Changing a minibinder against the citrate lyase ligase acetyltransferase domain

The target is the N-acetyltransferase domain of Klebsiella pneumoniae [citrate (pro-3S)-lyase] ligase: MTLILKRVQLLKDKPRREAIDRFLRQHQLSLEADCEMAIIAEYQQRLVGCGAIAGNVLKCIAIDPSLQGEGLSLKLLTELLTLAYELGRSELFLFTKPCNAALFSGAGFWPIAQAGDRAVLMENSRE

The starting design is a 92-residue minibinder: SSSSSSFFSNFSIFQFFLEFAEQTKDKKKLKKVIKVFVIIISHSRVLRKIAKRLKKRNGDLFENAFESPKAFREFLREFLAALEEEAKEEEQ

Predicted structure:
Amino acid sequence: MTLILKRVQLLKDKPRREAIDRFLRQHQLSLEADCEMAIIAEYQQRLVGCGAIAGNVLKCIAIDPSLQGEGLSLKLLTELLTLAYELGRSELFLFTKPCNAALFSGAGFWPIAQAGDRAVLMENSRE
Amino acid sequence: SSSSSSFFSNFSIFQFFLEFAEQTKDKKKLKKVIKVFVIIISHSRVLRKIAKRLKKRNGDLFENAFESPKAFREFLREFLAALEEEAKEEEQ
Repeated sequence: MTLILKRVQLLKDKPRREAIDRFLRQHQLSLEADCEMAIIAEYQQRLVGCGAIAGNVLKCIAIDPSLQGEGLSLKLLTELLTLAYELGRSELFLFTKPCNAALFSGAGFWPIAQAGDRAVLMENSRE
Repeated sequence: SSSSSSFFSNFSIFQFFLEFAEQTKDKKKLKKVIKVFVIIISHSRVLRKIAKRLKKRNGDLFENAFESPKAFREFLREFLAALEEEAKEEEQ
């Protein structure tokens, strides 16, 4: 099994930007204009996961259902965090459904605010 | 959708801030959330553009945005409307 993580400059690599957007649309998502960098995961040259950085916000995290439970989520998040720190961004935020909060807690994020039962705002730990 | 763990459009992010600001009774937590909001809009190319547009059209709204919960909610409603306008222009 060969799983490869790659960094993508979304503003400079139009073919990969379009491929990521197509992948996200299969999950009823789309890539927004303020996304500047992404991490993609490829298995056998197929895009099976991605996540993006828009300023200080982590966005567009999606994983092929067939690869869930393989630790891909944590690998993708770790690489996203590493990339964000290399870009000079130490305060990172994300918005997710409450049912997904445990995944991000495993990557060092903590809930700081919640809107009803629909969304939680999480912040990375400096530690 | 269950595999999409952390995708919120800019529209949904602003709806989050508006809903939180309307419902919270914890003023200490609201101050922290406002600081997070400022960081987010300051470091997004798209959101900074919209913020500059709002400041030009209504400087008092922008300057007073963080002085009270009421002012913050009013600012968020105007920002959300501007996000909707920007989204419609991009679809064309």

The binder's N-terminal loop runs along the target strand bearing I61 and I63. Its first two helices cover a hydrophobic sheet surface formed by target F93, F95, A119 and L121, with target E32, D34 and K59 making a charged rim. All structures and shifts in binding described here come from a computer model's assessment of predicted interfaces, not from measurement.

Round 1 tries S6L+F16M+K29V, which is predicted to bind much worse than the start. Binder F16 spans target F95 and the stretch from A113 to L121, whereas methionine reaches only F95 and A119. Leucine at 6 trades a hydrogen bond to the target's F95 backbone for packing on I61 and F104, while position 29 stays peripheral. The binder shifts, and any of the three could contribute.

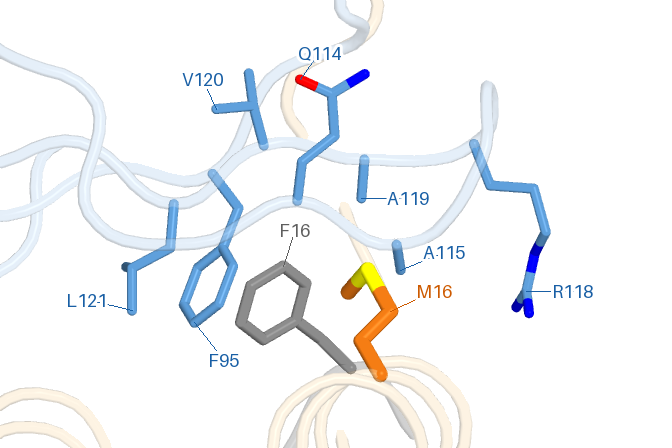
F16M beside target F95, A119 and L121, with the old side chain gray, the new one orange and target residues blue. In every panel, a dashed line is a polar contact in that particular model; the description keeps to bonds found in a majority of the models.

In round 2, F16Y+K32E comes out behind in the prediction. Tyrosine touches only target R118 and A119, perhaps because its hydroxyl is awkward to bury. Glutamate at 32 gives up the lysine's packing on target I112 and its salt bridge to E123.

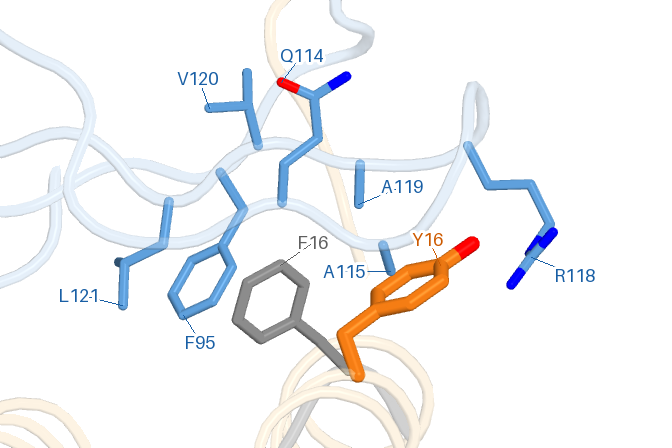
F16Y near target F95, R118 and A119.

V36L+S44R, in round 3, falls far behind in the prediction. Binder V36 had rested on target F93 and L121, and binder S44 had hydrogen-bonded to target D34. Larger side chains may crowd these spots, but the model finds no reliable placement for this variant, so there are no new contacts to read.

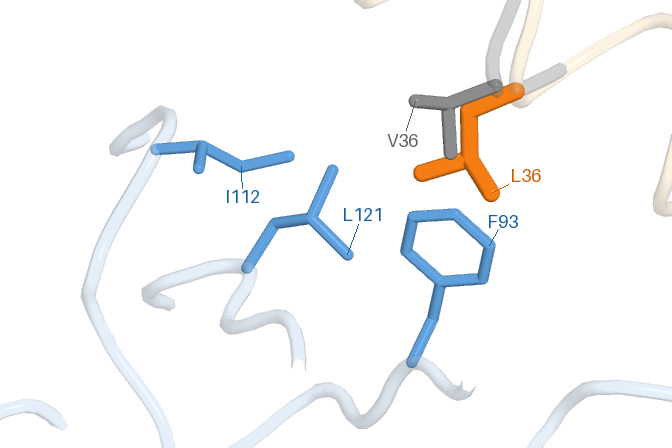
V36L with target F93, I112 and L121.

Round 4 brings F16V+E19A+K32L, and predicted binding is much worse. Valine covers only target F95 and A119, and the other two changes remove the salt bridges to target R118 and E123. The binder moves, and its N10 loses its hydrogen bonds to the charged rim.

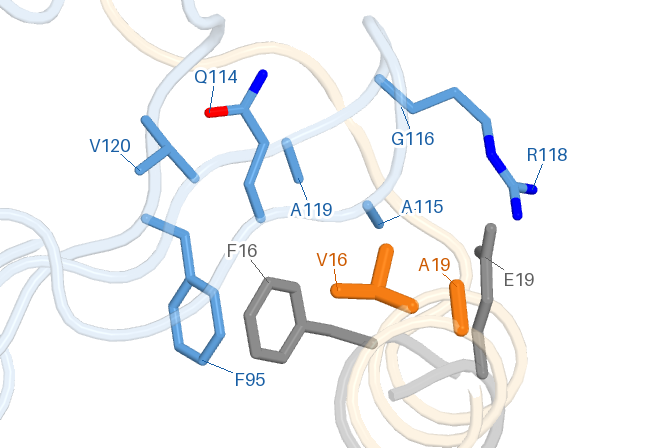
F16V+E19A near target F95, A115, R118 and A119.

With S5L+E19Q, round 5 is predicted to bind better. Leucine keeps the serine's backbone bonds to target I61 and T96 and extends its packing from F104 alone to I61, I63 and L103. Filling that hydrophobic pocket is the likely gain, since glutamine at 19 merely turns the salt bridge with target R118 into a hydrogen bond. This design becomes the current lead.

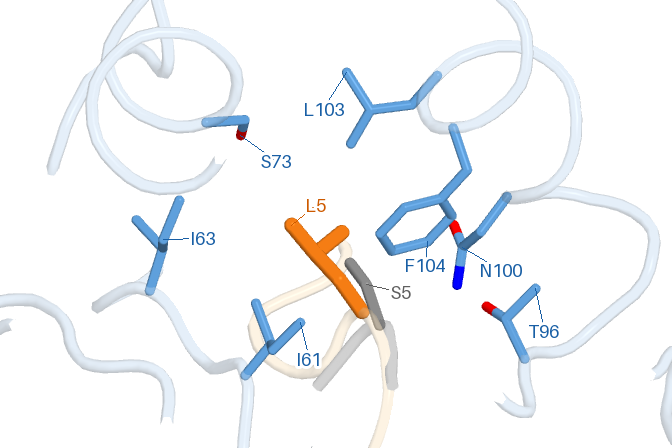
S5L among target I61, I63, L103 and F104.

Round 6, S4L+K32H+S44A, is level with the current lead in the prediction. Leucine adds packing on target H27, histidine replaces the salt bridges at 32 with a hydrogen bond to target E123, and alanine rests against target D34 without bonding to it. Gains and losses may cancel, and the changes are not kept.

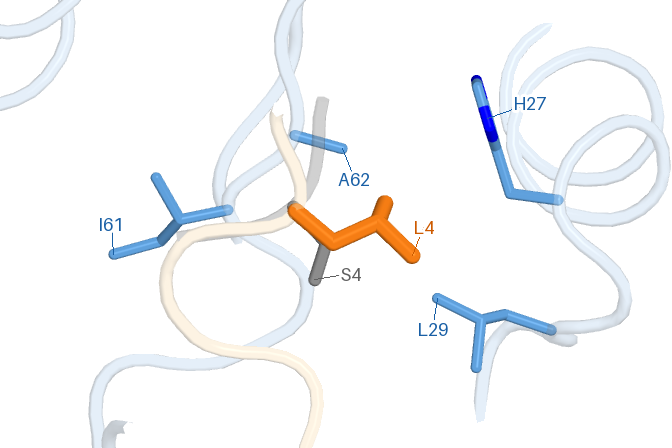
S4L beside target H27 and L29.

S3K+F7L+Q23N leaves predicted binding about the same in round 7, and the current lead stays. Lysine loses the serine's contacts with target H27 and P65 but keeps the backbone pairing with I63. Leucine at 7 still covers target L29, and position 23 had only grazed the target. None of the three original side chains looks essential.

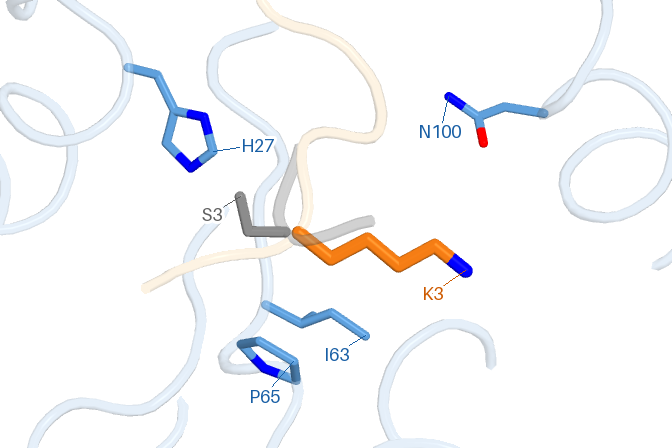
S3K near target H27, I63 and P65.

Round 8 pairs N10D+H43S and is predicted to bind worse. Binder N10 hydrogen-bonds to both target D34 and K59. Aspartate makes a salt bridge with K59 but puts a negative charge beside E32 and D34, a plausible cost. Serine at 43 keeps the histidine's hold on target N56 and adds contact with its backbone and G55.

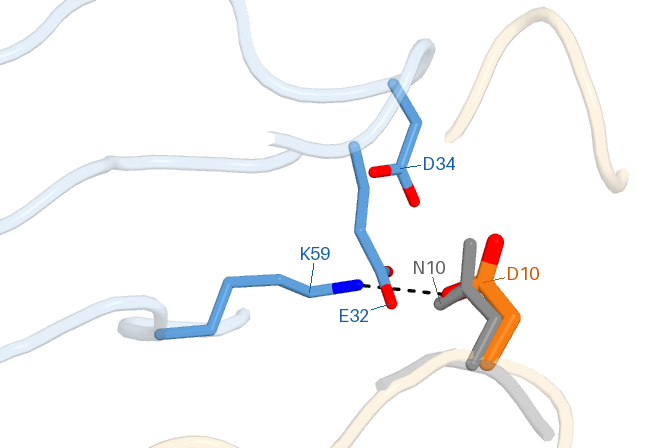
N10D among target E32, D34 and K59.

The prediction puts round 9, F8L+K32G, behind the current lead. Binder F8 lies on target F95, T96 and A119, of which leucine reaches only F95. Glycine drops all contacts at 32 and may also loosen the binder's second helix.

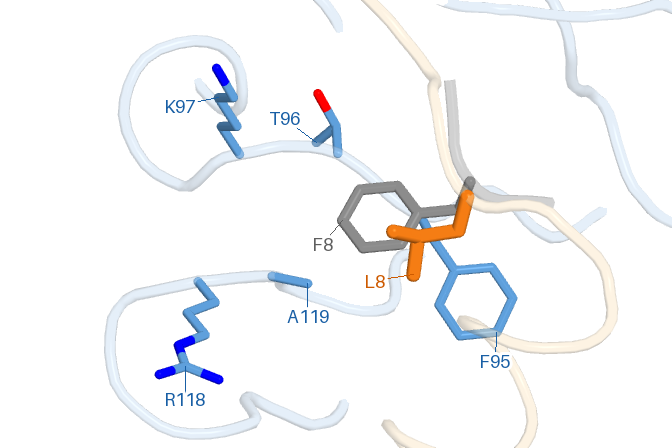
F8L near target F95, T96 and A119.

In round 10, Q19E+K35R+E91A makes no clear difference to predicted binding and is set aside. Glutamate restores the salt bridge to target R118, and arginine forms one with the target's E91. The binder's own position 91 is away from the interface. Such bridges probably add little because they compete with water.

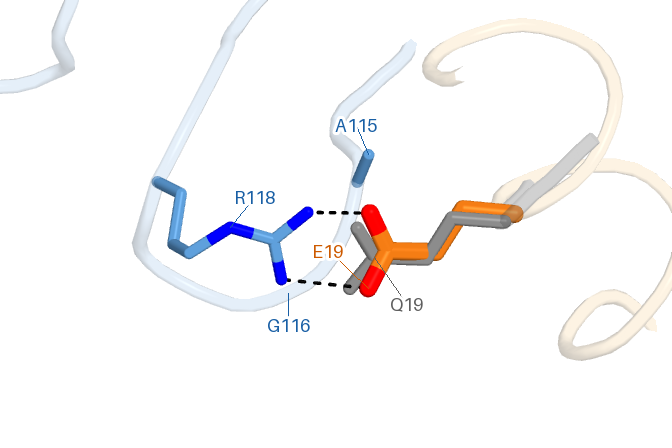
Q19E beside target A115, G116 and R118.

S6F+S9L+I13V, round 11, is predicted to bind far worse. Binder S6 had paired through its backbone with target C60 and I61. Phenylalanine there makes no lasting contact, and binder S3 also comes off the strand, suggesting that the ring does not fit. Leucine at 9 meets target E32, and valine at 13 still touches target F95.

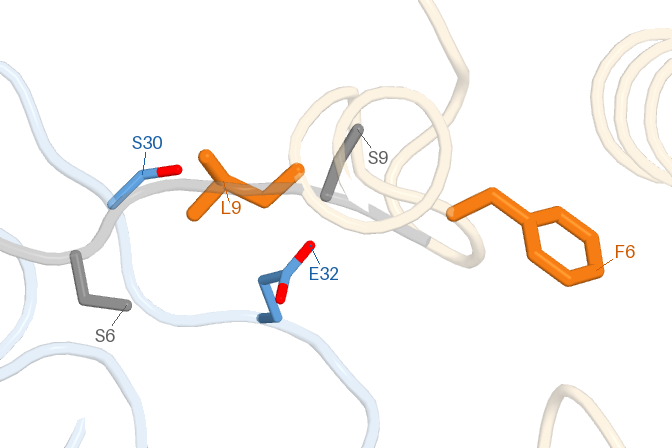
S6F+S9L near target S30 and E32, with the old binder laid onto the new pose.

Round 12 tests F16L+V46Y, which comes out behind in the prediction. Leucine touches only target R118 and A119, and binder F20 takes up contact with target F95, apparently without making good the loss. Tyrosine at 46 abandons the valine's packing on target A33 and D34.

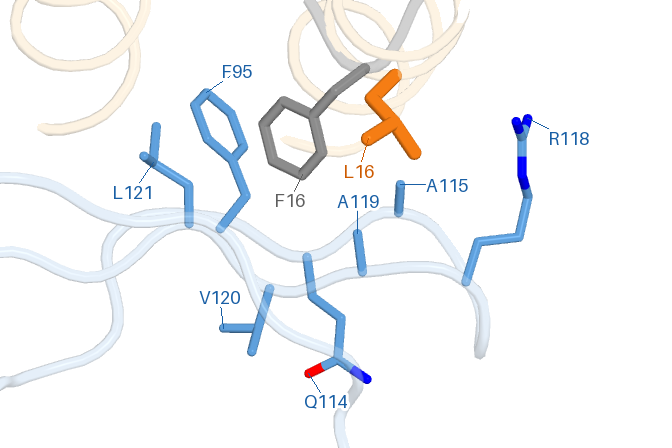
F16L near target F95, R118 and A119.

For L5F+Q23S in round 13, the prediction is essentially a tie, so the current lead stands. Phenylalanine occupies the leucine's pocket among target I61, I63, L103 and F104, which seems to accept either hydrophobic shape. Serine at 23 loses only a glancing contact.

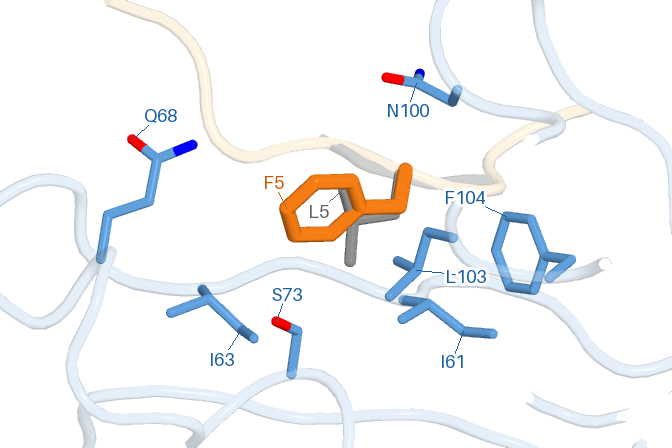
L5F among target I61, I63, L103 and F104.

Round 14, S9D+Q19E, also leaves predicted binding about where it was, and is not kept. Aspartate at 9 sits near target E32 with no evident net penalty, and the salt bridge to target R118 returns. Two ties with glutamate back at 19 point to S5L as the useful part of round 5.

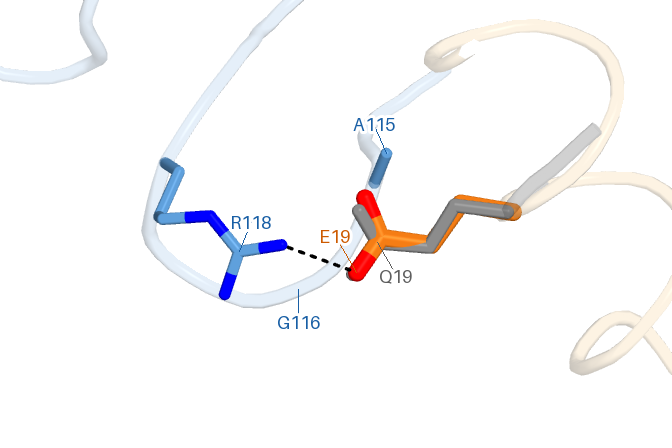
Q19E with target A115 and R118.

L5N+F16V comes out far behind in the prediction for round 15. Polar asparagine leaves the hydrophobic pocket, and valine only brushes target A115 and A119. With two anchors stripped together, the binder shifts and its S3 lets go of target H27 and I63.

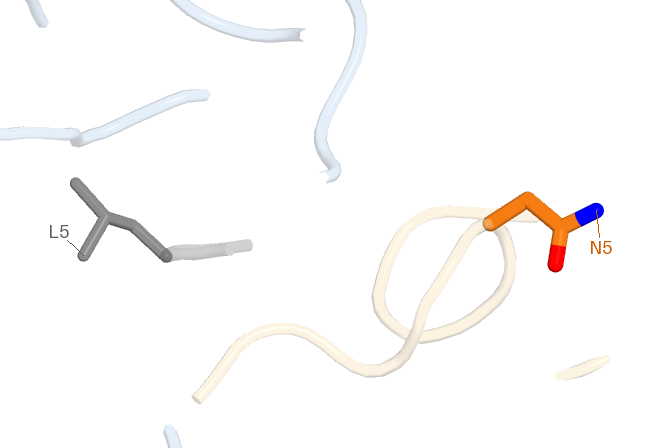
L5N, with the old binder laid onto the new pose and no target residue close enough to draw.

Round 16 combines S6A+F7G+H43S and is predicted to bind better. Alanine keeps the backbone pairing with target C60 and I61, though it loses the serine's bond to F95. Glycine gives up packing on target L29 and K97, perhaps letting the loop settle, as binder S4 gains a backbone bond to target N100. Serine at 43 again engages target G55 and N56. The credit cannot be divided, and all three enter the current lead.

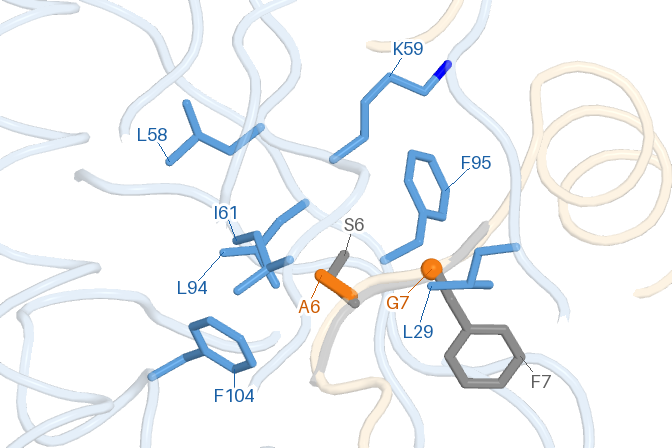
S6A+F7G near target L29, I61 and F95.

In round 17, S44Y+V46A is predicted to bind worse. Tyrosine reaches target A54 but gives up the hydrogen bond to D34, while alanine loses most of the valine's packing on target A33 and D34. Binder N10 also loses its bond to target D34, so the fit around that aspartate seems to suffer.

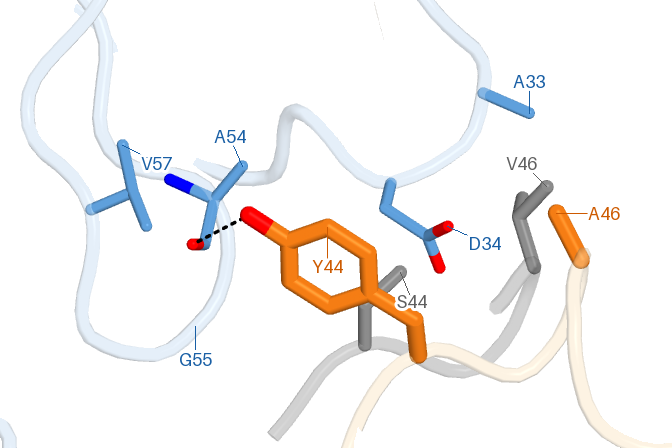
S44Y+V46A near target A33, D34 and A54.

N10D+I39K puts round 18 behind in the prediction. Aspartate again bridges to target K59 at the price of sitting beside E32 and D34. Lysine keeps the isoleucine's contact with target F93, loses N56 and gains a salt bridge to target E91. N10D has now lost with two different partners, which makes charge repulsion the likelier explanation.

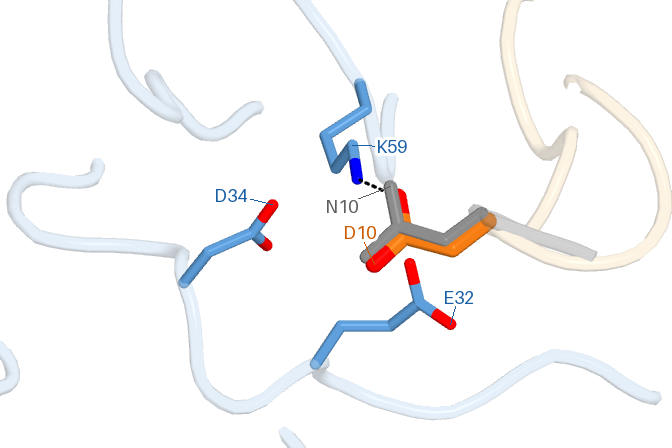
N10D beside target E32, D34 and K59.

The best design comes from round 16 and carries S5L+S6A+F7G+E19Q+H43S. It is predicted to bind better than the start, with a confidently modelled interface: SSSSLAGFSNFSIFQFFLQFAEQTKDKKKLKKVIKVFVIIISSSRVLRKIAKRLKKRNGDLFENAFESPKAFREFLREFLAALEEEAKEEEQ

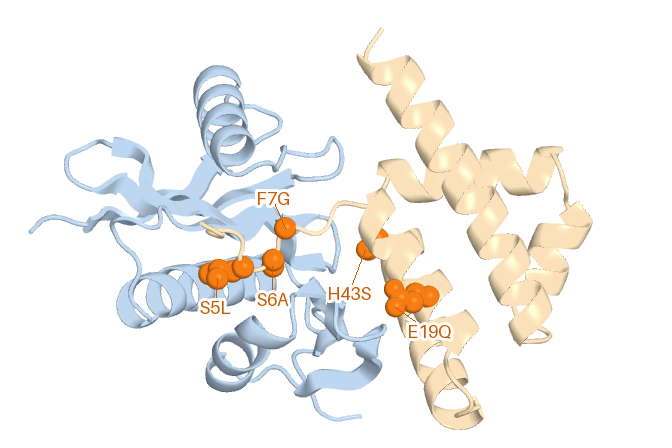
The whole final complex, with the target pale blue, the binder pale orange and side chains that differ from the start as orange spheres.

The predictions favor a binder whose N-terminal backbone pairs with the target strand from C60 to I63. Binder position 5 wants leucine or phenylalanine for the pocket at target L103 and F104, while position 6 does best small, as alanine or serine, and position 7 can do without a side chain. On the sheet around target F93 and F95, they favor keeping binder F8 and especially F16, supported by I13, V36, I39 and I40. Every design that replaced F16 fell behind, although each carried other changes too.

At the rim, the predictions favor neutral asparagine at binder position 10, serine at 43, a small residue at 44 and valine at 46, with lysine or histidine at 32 to meet target E123. Extra salt bridges at the edge bring no clear predicted gain. The things to avoid appear to be bulk at 6 or 44, a polar side chain at 5, and a negative charge at 10, between the target's two acidic residues.